The target is a bacterial P-II family nitrogen regulator.

Target sequence: MYYLIIQLYKENFIDDMLLALTTAGIENGTVVDGVNMDNYLNQRVPLFTGLIPNVGEDSEYCKIISSIIDSKKKAENFLKVLKEADIDFEKDNIGRIVLLPAEILADGME

Starting nanobody, numbered sequentially along the chain: DVQLQASGGGSVQAGGSLRLSCVASQNIPLPLAIGWYRQVPGSQRERVALIRPSGKKYAGSVEGRFTISRDNAKNSIYLQMNNLKPEDSAVYYCRAFLKRSYWGQGTQVTVSS

Modelled complex:
């Protein structure tokens, strides 16, 4: 079992991610809304405005998508789907994809 | 299954324009990617222009000269090709990527000097 985590720095790719996950047979994921860390300080603590450089910031908001998968092959298939859609996380600075070993202790997701 | 029919190719002199069309046999409401590829004999098929949920993406060699668009009411995608160059000569294929790729039959574009 693995915990698949997508840190989506550019949130405008959310629909691309959800469709790619579904295409790879990865279901029952969870989406969490957030703010990128540099923008968080500028918005919620205005005292730090001017102390934190924000020149060249592309996105204010982010998403985190997580899902449990039963094999590394599903993660590999997801990466192949992204490649077929010409989605390159590194070239386009979209975010980060992480795969962690995991053990499910209770499962109500079917 | 989706069937794609490509058209609009032909011969044109350098600097000219062509508009390619691709008609789908049925509505494709949420493709992961839909657009155009091209291939010269003996070479790999290369991406020209795509529409994704996140927006449009172009090959660097055609950016500023080509425009991809989609008309959902007509189940069609288009490629407007302006300021054509001889190196743009190729067979152009439309593609729709859902759970699998669906390809059109191709349309030849020939640009003479």
């Amino acid at each position: 079992m693995y915990y698949l985590i997508i840190q989506l720095y550019k949130e405008n790719f959310i629909d691309d991610m959800l469709l790619a996950l579904t295409t790879a047979g990865i279901e029952n994921g969870t989406v969490v809304d957030g703010v990128n860390m540099d923008n968080y300080l500028n918005q919620r603590v205005p005292l730090f405005t001017g102390l934190i450089p924000n020149v060249g910031e592309d996105s204010e908001y982010c998403k985190i998508i997580s899902s449990i998968i039963d094999s590394k092959k599903k993660a590999e298939n997801f990466l192949k789907v992204l490649k077929e859609a010409d989605i390159d996380f590194e070239k386009d600075n979209i975010g980060r994809i992480v795969l962690l070993p995991a053990e499910i202790l209770a499962d109500g997701m079917e | 299954d989706v069937q794609l029919q490509a058209s609009g190719g032909g011969s044109v002199q350098a600097g000219g324009s062509l508009r390619l069309s691709c008609v789908a046999s049925q509505n494709i409401p949420l493709p992961l990617a839909i657009g155009w590829y091209r291939q010269v004999p003996g070479s790999q098929r290369e991406r020209v222009a795509l529409i994704r949920p996140s927006g449009k993406k172009y090959a660097g060699s055609v950016e500023g000269r080509f425009t991809i668009s989609r008309d959902n009411a007509k189940n069609s995608i288009y490629l407007q090709m302006n300021n054509l160059k001889p190196e743009d000569s190729a067979v152009y294929y439309c593609r729709a990527f859902l759970k699998r790729s669906y390809w059109g039959q191709g349309t030849q574009v020939t640009v003479s000097s």

All structures and binding effects here are model predictions, and experiments might show something different.

## Round 1

The binder receives leucine in place of both Ala33 and Phe97, isoleucine in place of Lys56 and aspartate in place of Lys99. Ala33 rests on the target's Ala85, and Phe97 on Val81, Glu84 and Ala85. Lys99 grazes the target's Thr23, while Lys56 has no lasting contact.

The predicted effect is positive, and this becomes the working design. Both new leucines meet Ala85, and Leu97 keeps Glu84 but leaves Val81. The binder's Leu32 trades Asp16 and Ala85 for Leu19, Thr23 and Val81. Better nonpolar packing may be responsible, though no substitution is tested alone.

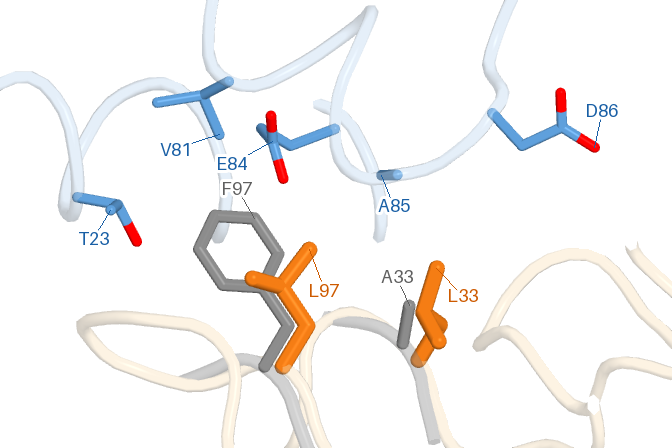
Leucines in place of Phe97 and Ala33 near the target's Val81, Glu84 and Ala85, with old side chains gray, new ones orange and target residues blue. The close-ups each come from a single predicted structure, whose polar contacts are dashed; some don't hold up in repeat predictions, and the text doesn't count them.

## Round 2

Glutamine replaces Leu32, phenylalanine Leu33, histidine Arg52 and arginine Ser54. The two leucines cover the target's Leu19, Ala20, Thr23, Val81 and Ala85. Arg52 hydrogen-bonds to the backbone of Ala85 and Asp86 and lies against Ile87, while Ser54 touches Phe13 and bonds to Asn12 and Asp16.

The variant is predicted to bind far more weakly, and the model cannot place it reliably. It may both lose nonpolar packing and crowd the interface.

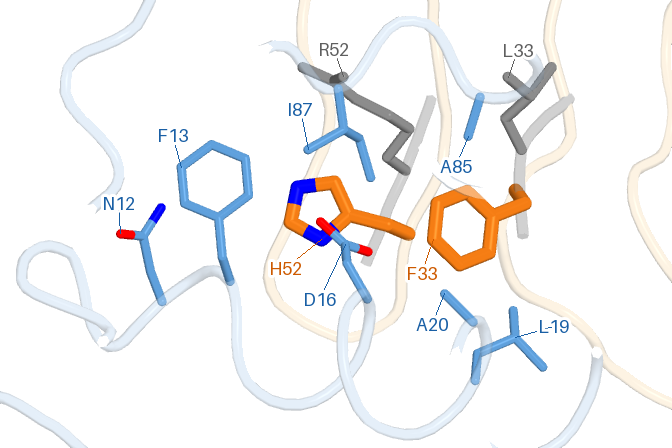
Phenylalanine in place of Leu33 and histidine in place of Arg52, with the target's Asp16, Ala85 and Ile87.

## Round 3

This round puts lysine in place of Arg95 and threonine in place of Ser101, both in CDR3. Arg95 forms a salt bridge and a backbone hydrogen bond with the target's Glu84, which Ser101 only brushes.

The pair is predicted to strengthen binding and is carried forward. Lys95 keeps both interactions, and Thr101 adds a hydrogen bond to Glu84, a plausible source of the gain. The binder's Leu32 also shifts from Thr23 and Val81 back to Asp16 and Ala85.

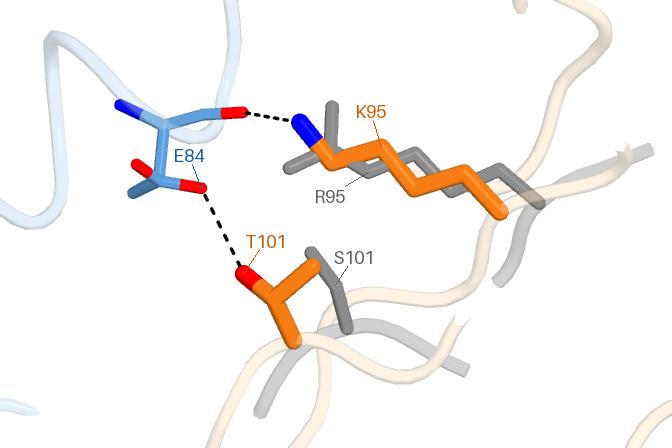
Lysine in place of Arg95 and threonine in place of Ser101, beside the target's Glu84.

## Round 4

Isoleucine replaces Leu33, methionine Leu50, aspartate Pro53 and glycine Ser54. The leucines sit on the target's Ala85 and Asp86 respectively. Pro53 lies against Asp15 and Asp16, and Ser54 touches Phe13 and bonds to Asp16.

The predicted effect is strongly negative, with no dependable binding position. Aspartate would bring negative charge beside two target carboxylates, and glycine has no hydroxyl to offer Asp16, so either could contribute.

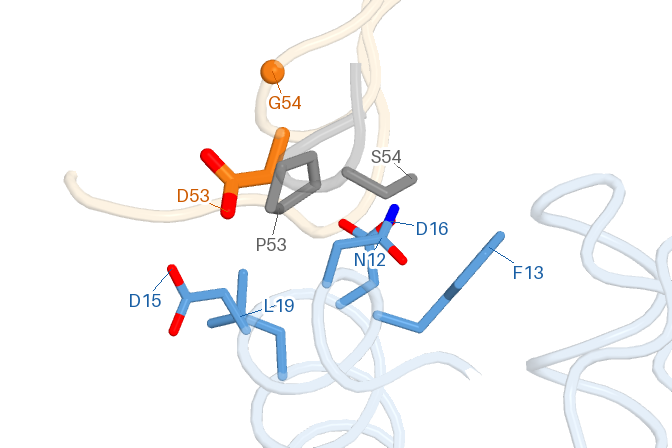
Aspartate in place of Pro53 and glycine in place of Ser54, near the target's Phe13, Asp15 and Asp16.

## Round 5

In CDR1, glutamate replaces Pro29, asparagine Leu30 and alanine Pro31, while CDR3 takes isoleucine in place of Leu97. Pro29 has no stable contact, Leu30 and Pro31 skim the target's Leu19, and Leu97 rests on Glu84 and Ala85.

This variant is predicted to bind more tightly and becomes the working design. Contacts at the substituted positions are unchanged and do not explain the gain. Elsewhere, the binder's Arg52 and Lys57 gain salt bridges to Asp16 and Asp86 respectively, while Lys95 loses its bridge to Glu84. The binder may settle slightly differently.

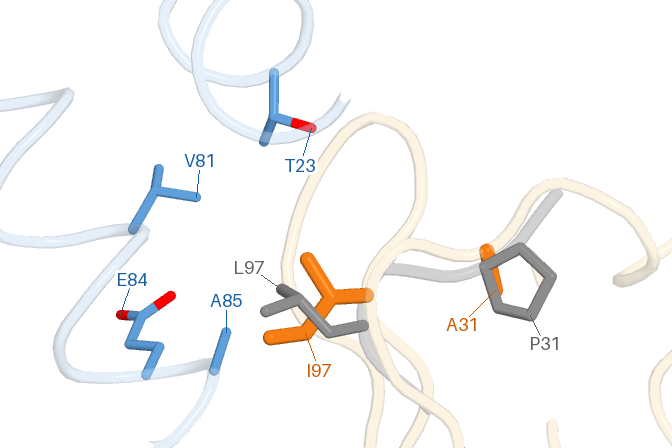
Isoleucine in place of Leu97 and alanine in place of Pro31, with the target's Val81, Glu84 and Ala85.

## Round 6

The binder takes aspartate in place of Lys57, which pairs with the target's Asp86, and leucine in place of Ile97, which touches Glu84 and Ala85.

The predicted effect is roughly neutral, so the working design stays. Leu97 packs as isoleucine does, and Asp57 holds no contact. The binder's Arg47 also loses its bridge to Asp86, and Leu98 its backbone bond to Thr23. New hydrogen bonds from Tyr37 to the target's Asp86 and from Ser54 to Asn12 may compensate.

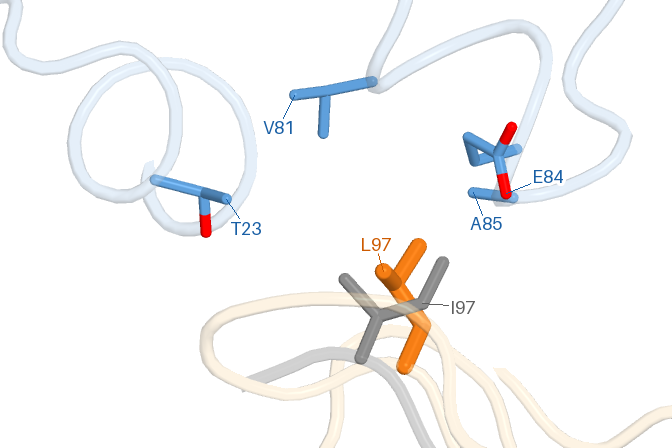
Leucine in place of Ile97, near the target's Glu84 and Ala85.

## Round 7

Isoleucine replaces Leu32, threonine Ser54, aspartate Leu98 and glutamate Asp99. Leu32 nestles among the target's Asp16, Leu19, Ala20 and Ala85, and Ser54 engages Phe13 and Asp16. Leu98 makes a backbone bond to Thr23, which Asp99 grazes.

Together they are predicted to weaken binding greatly, leaving no credible complex. Isoleucine and threonine branch close to the backbone and may fit poorly, though the new charge at 98 could also matter.

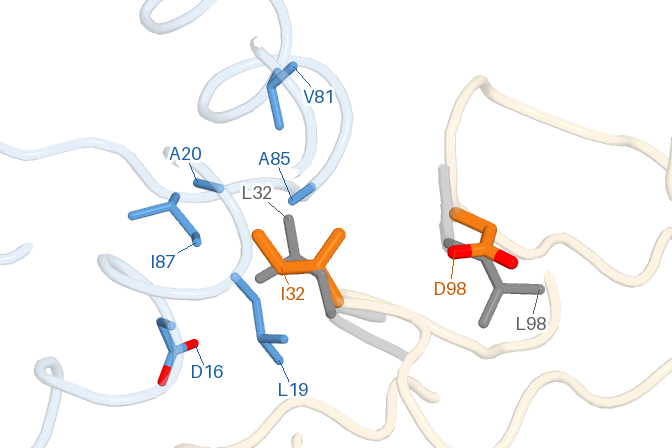
Isoleucine in place of Leu32 and aspartate in place of Leu98, with the target's Leu19, Ala20 and Ala85.

## Round 8

Here asparagine replaces Pro53, glutamate Lys57, arginine Lys95 and leucine Ile97. Pro53 contacts the target's Asp15 and Asp16, Lys57 pairs with Asp86, Lys95 bonds to the Glu84 backbone, and Ile97 touches Glu84 and Ala85.

The predicted effect is sharply negative, and the binder's placement is uncertain. Earlier designs tolerate Arg95, Leu97 and an acid at 57, so suspicion falls on losing the proline, whose ring may hold CDR2 in shape.

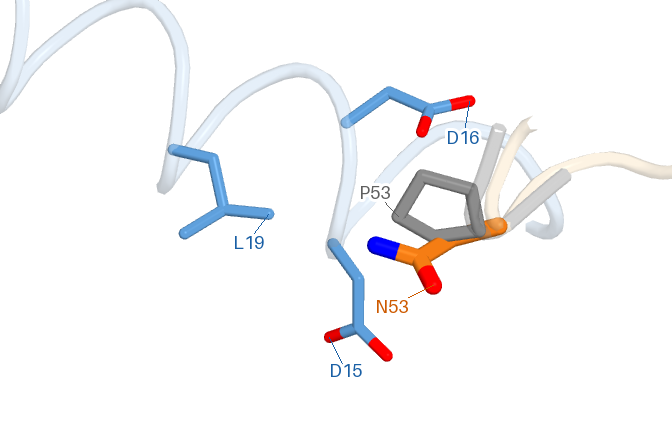
Asparagine in place of Pro53, by the target's Asp15, Asp16 and Leu19.

## Round 9

CDR2 receives histidine in place of Arg52 and leucine in place of Pro53. Arg52 reaches the target's Asp16, Ile87 and the backbone of Ala85 and Asp86, while Pro53 sits against Asp15 and Asp16.

The pair is predicted to weaken binding severely. His52 keeps only the bond to Ala85. Leu53 touches Asp15 and Leu19 and makes a backbone bond to Asp16, but the binder's Lys57 and Leu98 lose their links. Histidine, shorter and mostly uncharged, probably cannot span the site as arginine does.

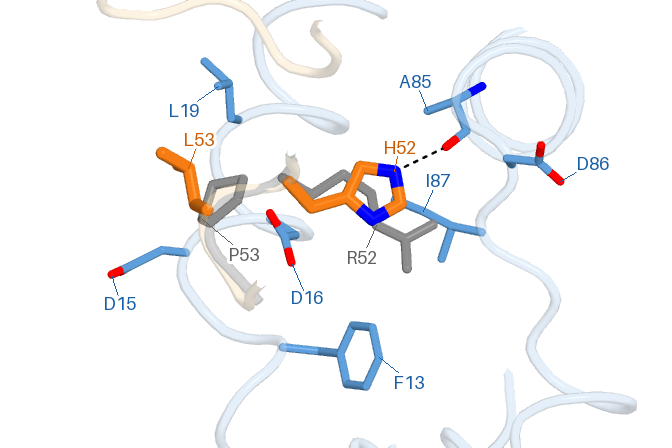
Histidine in place of Arg52 and leucine in place of Pro53, with the target's Asp15, Asp16, Ala85 and Asp86.

## Round 10

Proline replaces Leu32, valine Leu50, glycine Pro53 and arginine Ile97. The old side chains all pack against the target: Leu32 around Leu19 and Ala20, Leu50 on Asp86, Pro53 on Asp15 and Asp16, and Ile97 on Glu84 and Ala85.

The variant is predicted to bind much more weakly and finds no convincing position. Shrinking three nonpolar side chains and giving a fourth a charge probably removes too much packing.

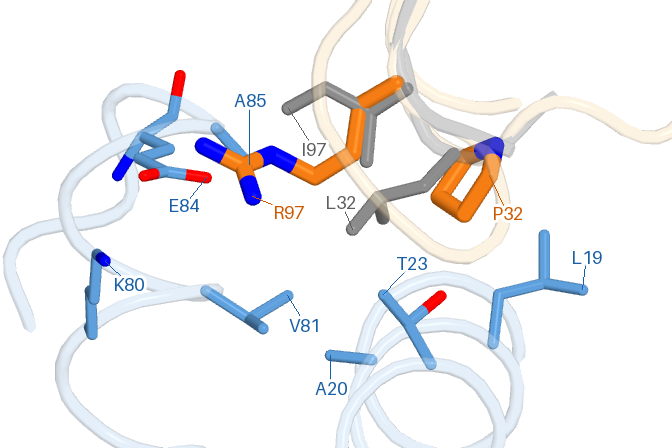
Proline in place of Leu32 and arginine in place of Ile97, laid onto the earlier design's pose near the target's Leu19, Glu84 and Ala85.

## Round 11

Glycine replaces Ala31, lysine Ser54, tyrosine Lys57 and asparagine Asp99. Ala31 and Asp99 only brush the target's Leu19 and Thr23 respectively. Ser54 engages Phe13 and Asp16, and Lys57 pairs with Asp86.

A strongly negative effect is predicted. Lys54 lies against Asn12 and Phe13 and keeps the backbone bond to Asp16, but the side-chain bond disappears. Tyr57 makes no lasting contact. Since round 6 tolerates losing Lys57, the missing serine hydroxyl is the likelier cause.

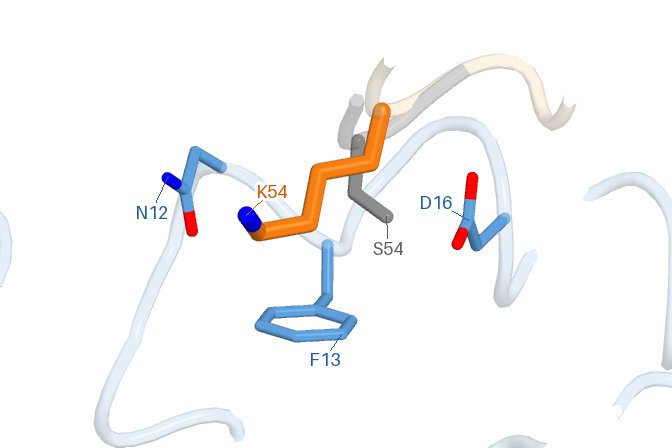
Lysine in place of Ser54, beside the target's Asn12, Phe13 and Asp16.

## Round 12

Valine replaces Leu50, lysine Arg52, alanine Pro53 and glycine Ser54. Leu50 touches the target's Asp86, and the other three surround Asp16, with Arg52 also reaching Ala85, Asp86 and Ile87.

This set is predicted to weaken binding substantially. Val50 loses contact, Ala53 still meets Asp15 and Asp16, and Gly54 keeps only a backbone bond. Lys52 holds the backbone of Ala85 and Asp86 but misses Asp16 and Ile87, suggesting that positive charge cannot stand in for arginine's broad guanidinium group.

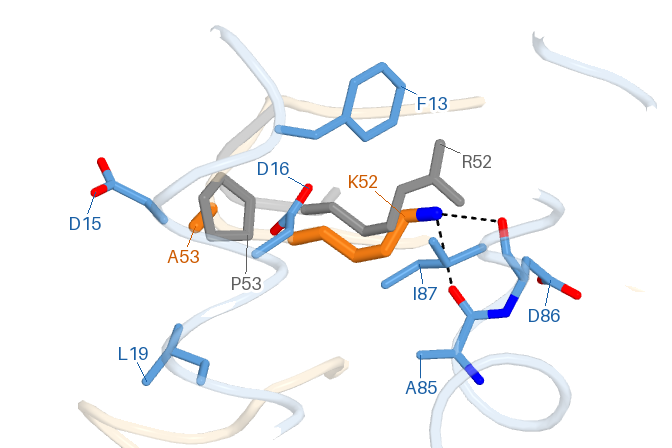
Lysine in place of Arg52 and alanine in place of Pro53, with the target's Asp15, Asp16, Asp86 and Ile87.

## Round 13

The binder receives tyrosine in place of Ser54, which engages the target's Phe13 and Asp16, and asparagine in place of Thr101, which bonds to Glu84.

It is predicted to bind more weakly. Asn101 preserves the Glu84 bond. Tyr54 packs against Asn12 and Phe13 but lacks serine's side-chain bond to Asp16, and the added packing apparently does not repay that loss.

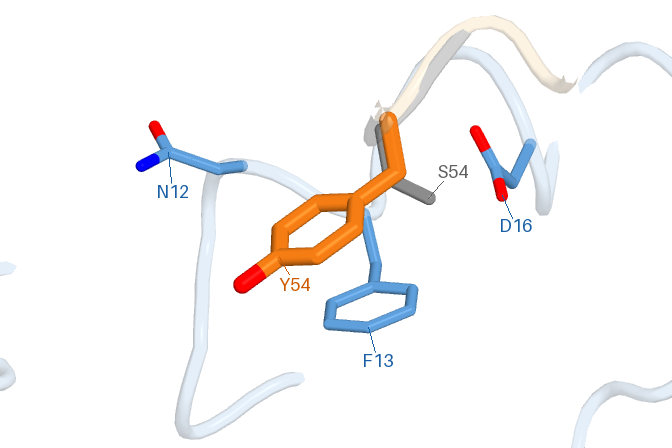
Tyrosine in place of Ser54, near the target's Asn12, Phe13 and Asp16.

## Round 14

This round puts lysine in place of Leu32, which sits among the target's Asp16, Leu19, Ala20 and Ala85, and serine in place of Asp99, which skims Thr23.

The predicted effect is heavily negative, with no trustworthy arrangement of the complex. Position 99 makes little contact, so a charge in the largely nonpolar site around 32 is the more probable cause.

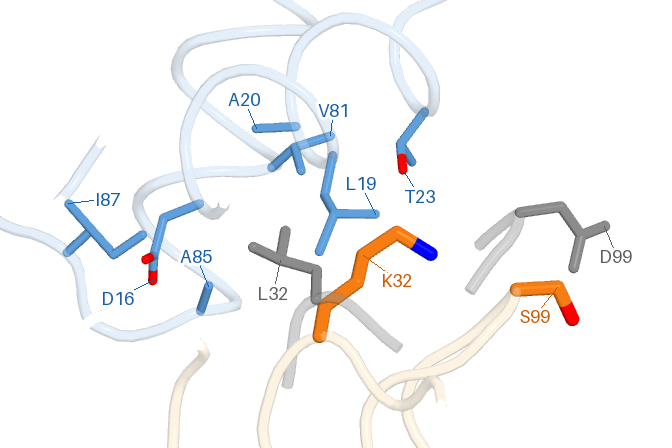
Lysine in place of Leu32 and serine in place of Asp99, with the target's Leu19, Ala20, Thr23 and Ala85.

## Round 15

Isoleucine replaces Leu32, proline Arg52, aspartate Ser54 and lysine Arg100. The first three all contact the target's Asp16 along with other nearby residues, whereas Arg100 has no steady partner.

The variant is predicted to bind far more weakly and cannot be positioned with confidence. Proline cannot supply arginine's hydrogen bonds or charge, and aspartate would probably repel Asp16.

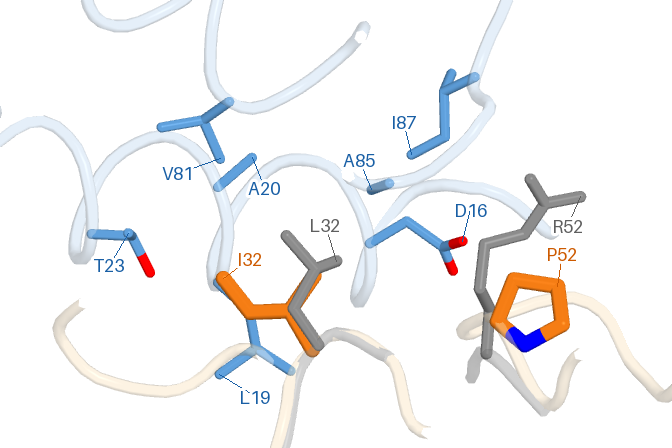
Isoleucine in place of Leu32 and proline in place of Arg52, laid onto the earlier design's pose by the target's Asp16, Ala85 and Ile87.

## Round 16

The binder takes tyrosine in place of Leu32, which packs around the target's Leu19 and Ala20, and leucine in place of Ser54, which bonds to Asp16.

These substitutions are predicted to weaken binding drastically, and no reliable complex emerges. Tyrosine may be too bulky for its site, and leucine's side chain cannot hydrogen-bond.

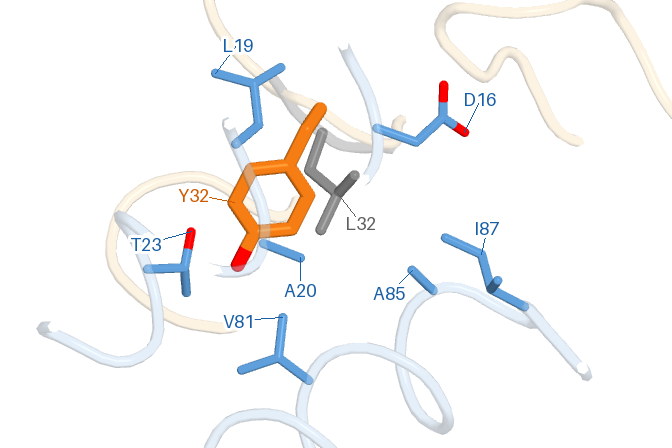
Tyrosine in place of Leu32, laid onto the earlier design's pose among the target's Asp16, Leu19, Ala20 and Ala85.

## Round 17

Serine replaces Pro53, aspartate Ser54, leucine Ile97 and asparagine Asp99. Pro53 and Ser54 cover the target's Phe13, Asp15 and Asp16, Ile97 meets Glu84 and Ala85, and Asp99 grazes Thr23.

The predicted effect is strongly negative. Contacts at 97 and 99 persist, and Ser53 still touches Asp15, but the binder's Lys57 and Leu98 lose their links. Asp54 sets its carboxylate close to the target's Asp16, probably turning a hydrogen bond into repulsion.

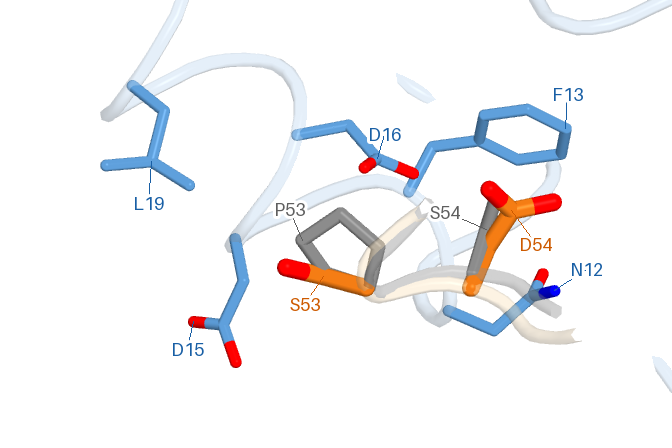
Aspartate in place of Ser54 and serine in place of Pro53, near the target's Phe13, Asp15 and Asp16.

## What the target wants

The best design comes from round 5 and includes the gains of rounds 1 and 3. It is predicted to bind far more tightly than the starting nanobody, with a confidently modelled interface.

Final sequence: DVQLQASGGGSVQAGGSLRLSCVASQNIENALLIGWYRQVPGSQRERVALIRPSGIKYAGSVEGRFTISRDNAKNSIYLQMNNLKPEDSAVYYCKAILDRTYWGQGTQVTVSS

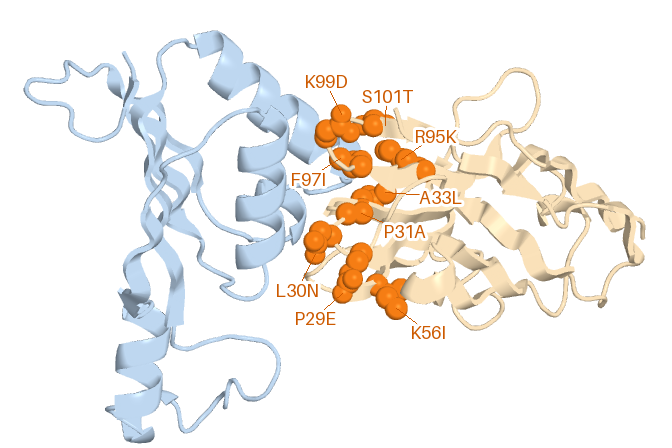
The final complex, with the target pale blue, the binder pale orange and side chains that differ from the start as orange spheres.

The predictions favor medium-sized aliphatic side chains against the target's helices: Leu32 at Leu19, Ala20 and Ala85, Leu33 at Ala85, and isoleucine or leucine at 97 against Glu84 and Ala85.

Around the target's Asp16, they favor keeping the binder's Arg52, Pro53 and Ser54. Arginine links Asp16 to the Ala85–Ile87 stretch, proline supplies compact packing, and serine offers a small hydrogen-bond donor. The target's Glu84 suits donors such as Lys95 and Thr101. Its Asp86 is met by the binder's Arg47, Leu50 and Lys57, although those two salt bridges appear replaceable.

The predictions argue against acids near the target's Asp15 and Asp16, against swapping Ser54 for something bulkier or for glycine, and against charge or a different shape at the binder's position 32. Every variant altering 32, 52, 53 or 54 is predicted to bind more weakly, but each carries several substitutions, so these individual preferences remain inferences.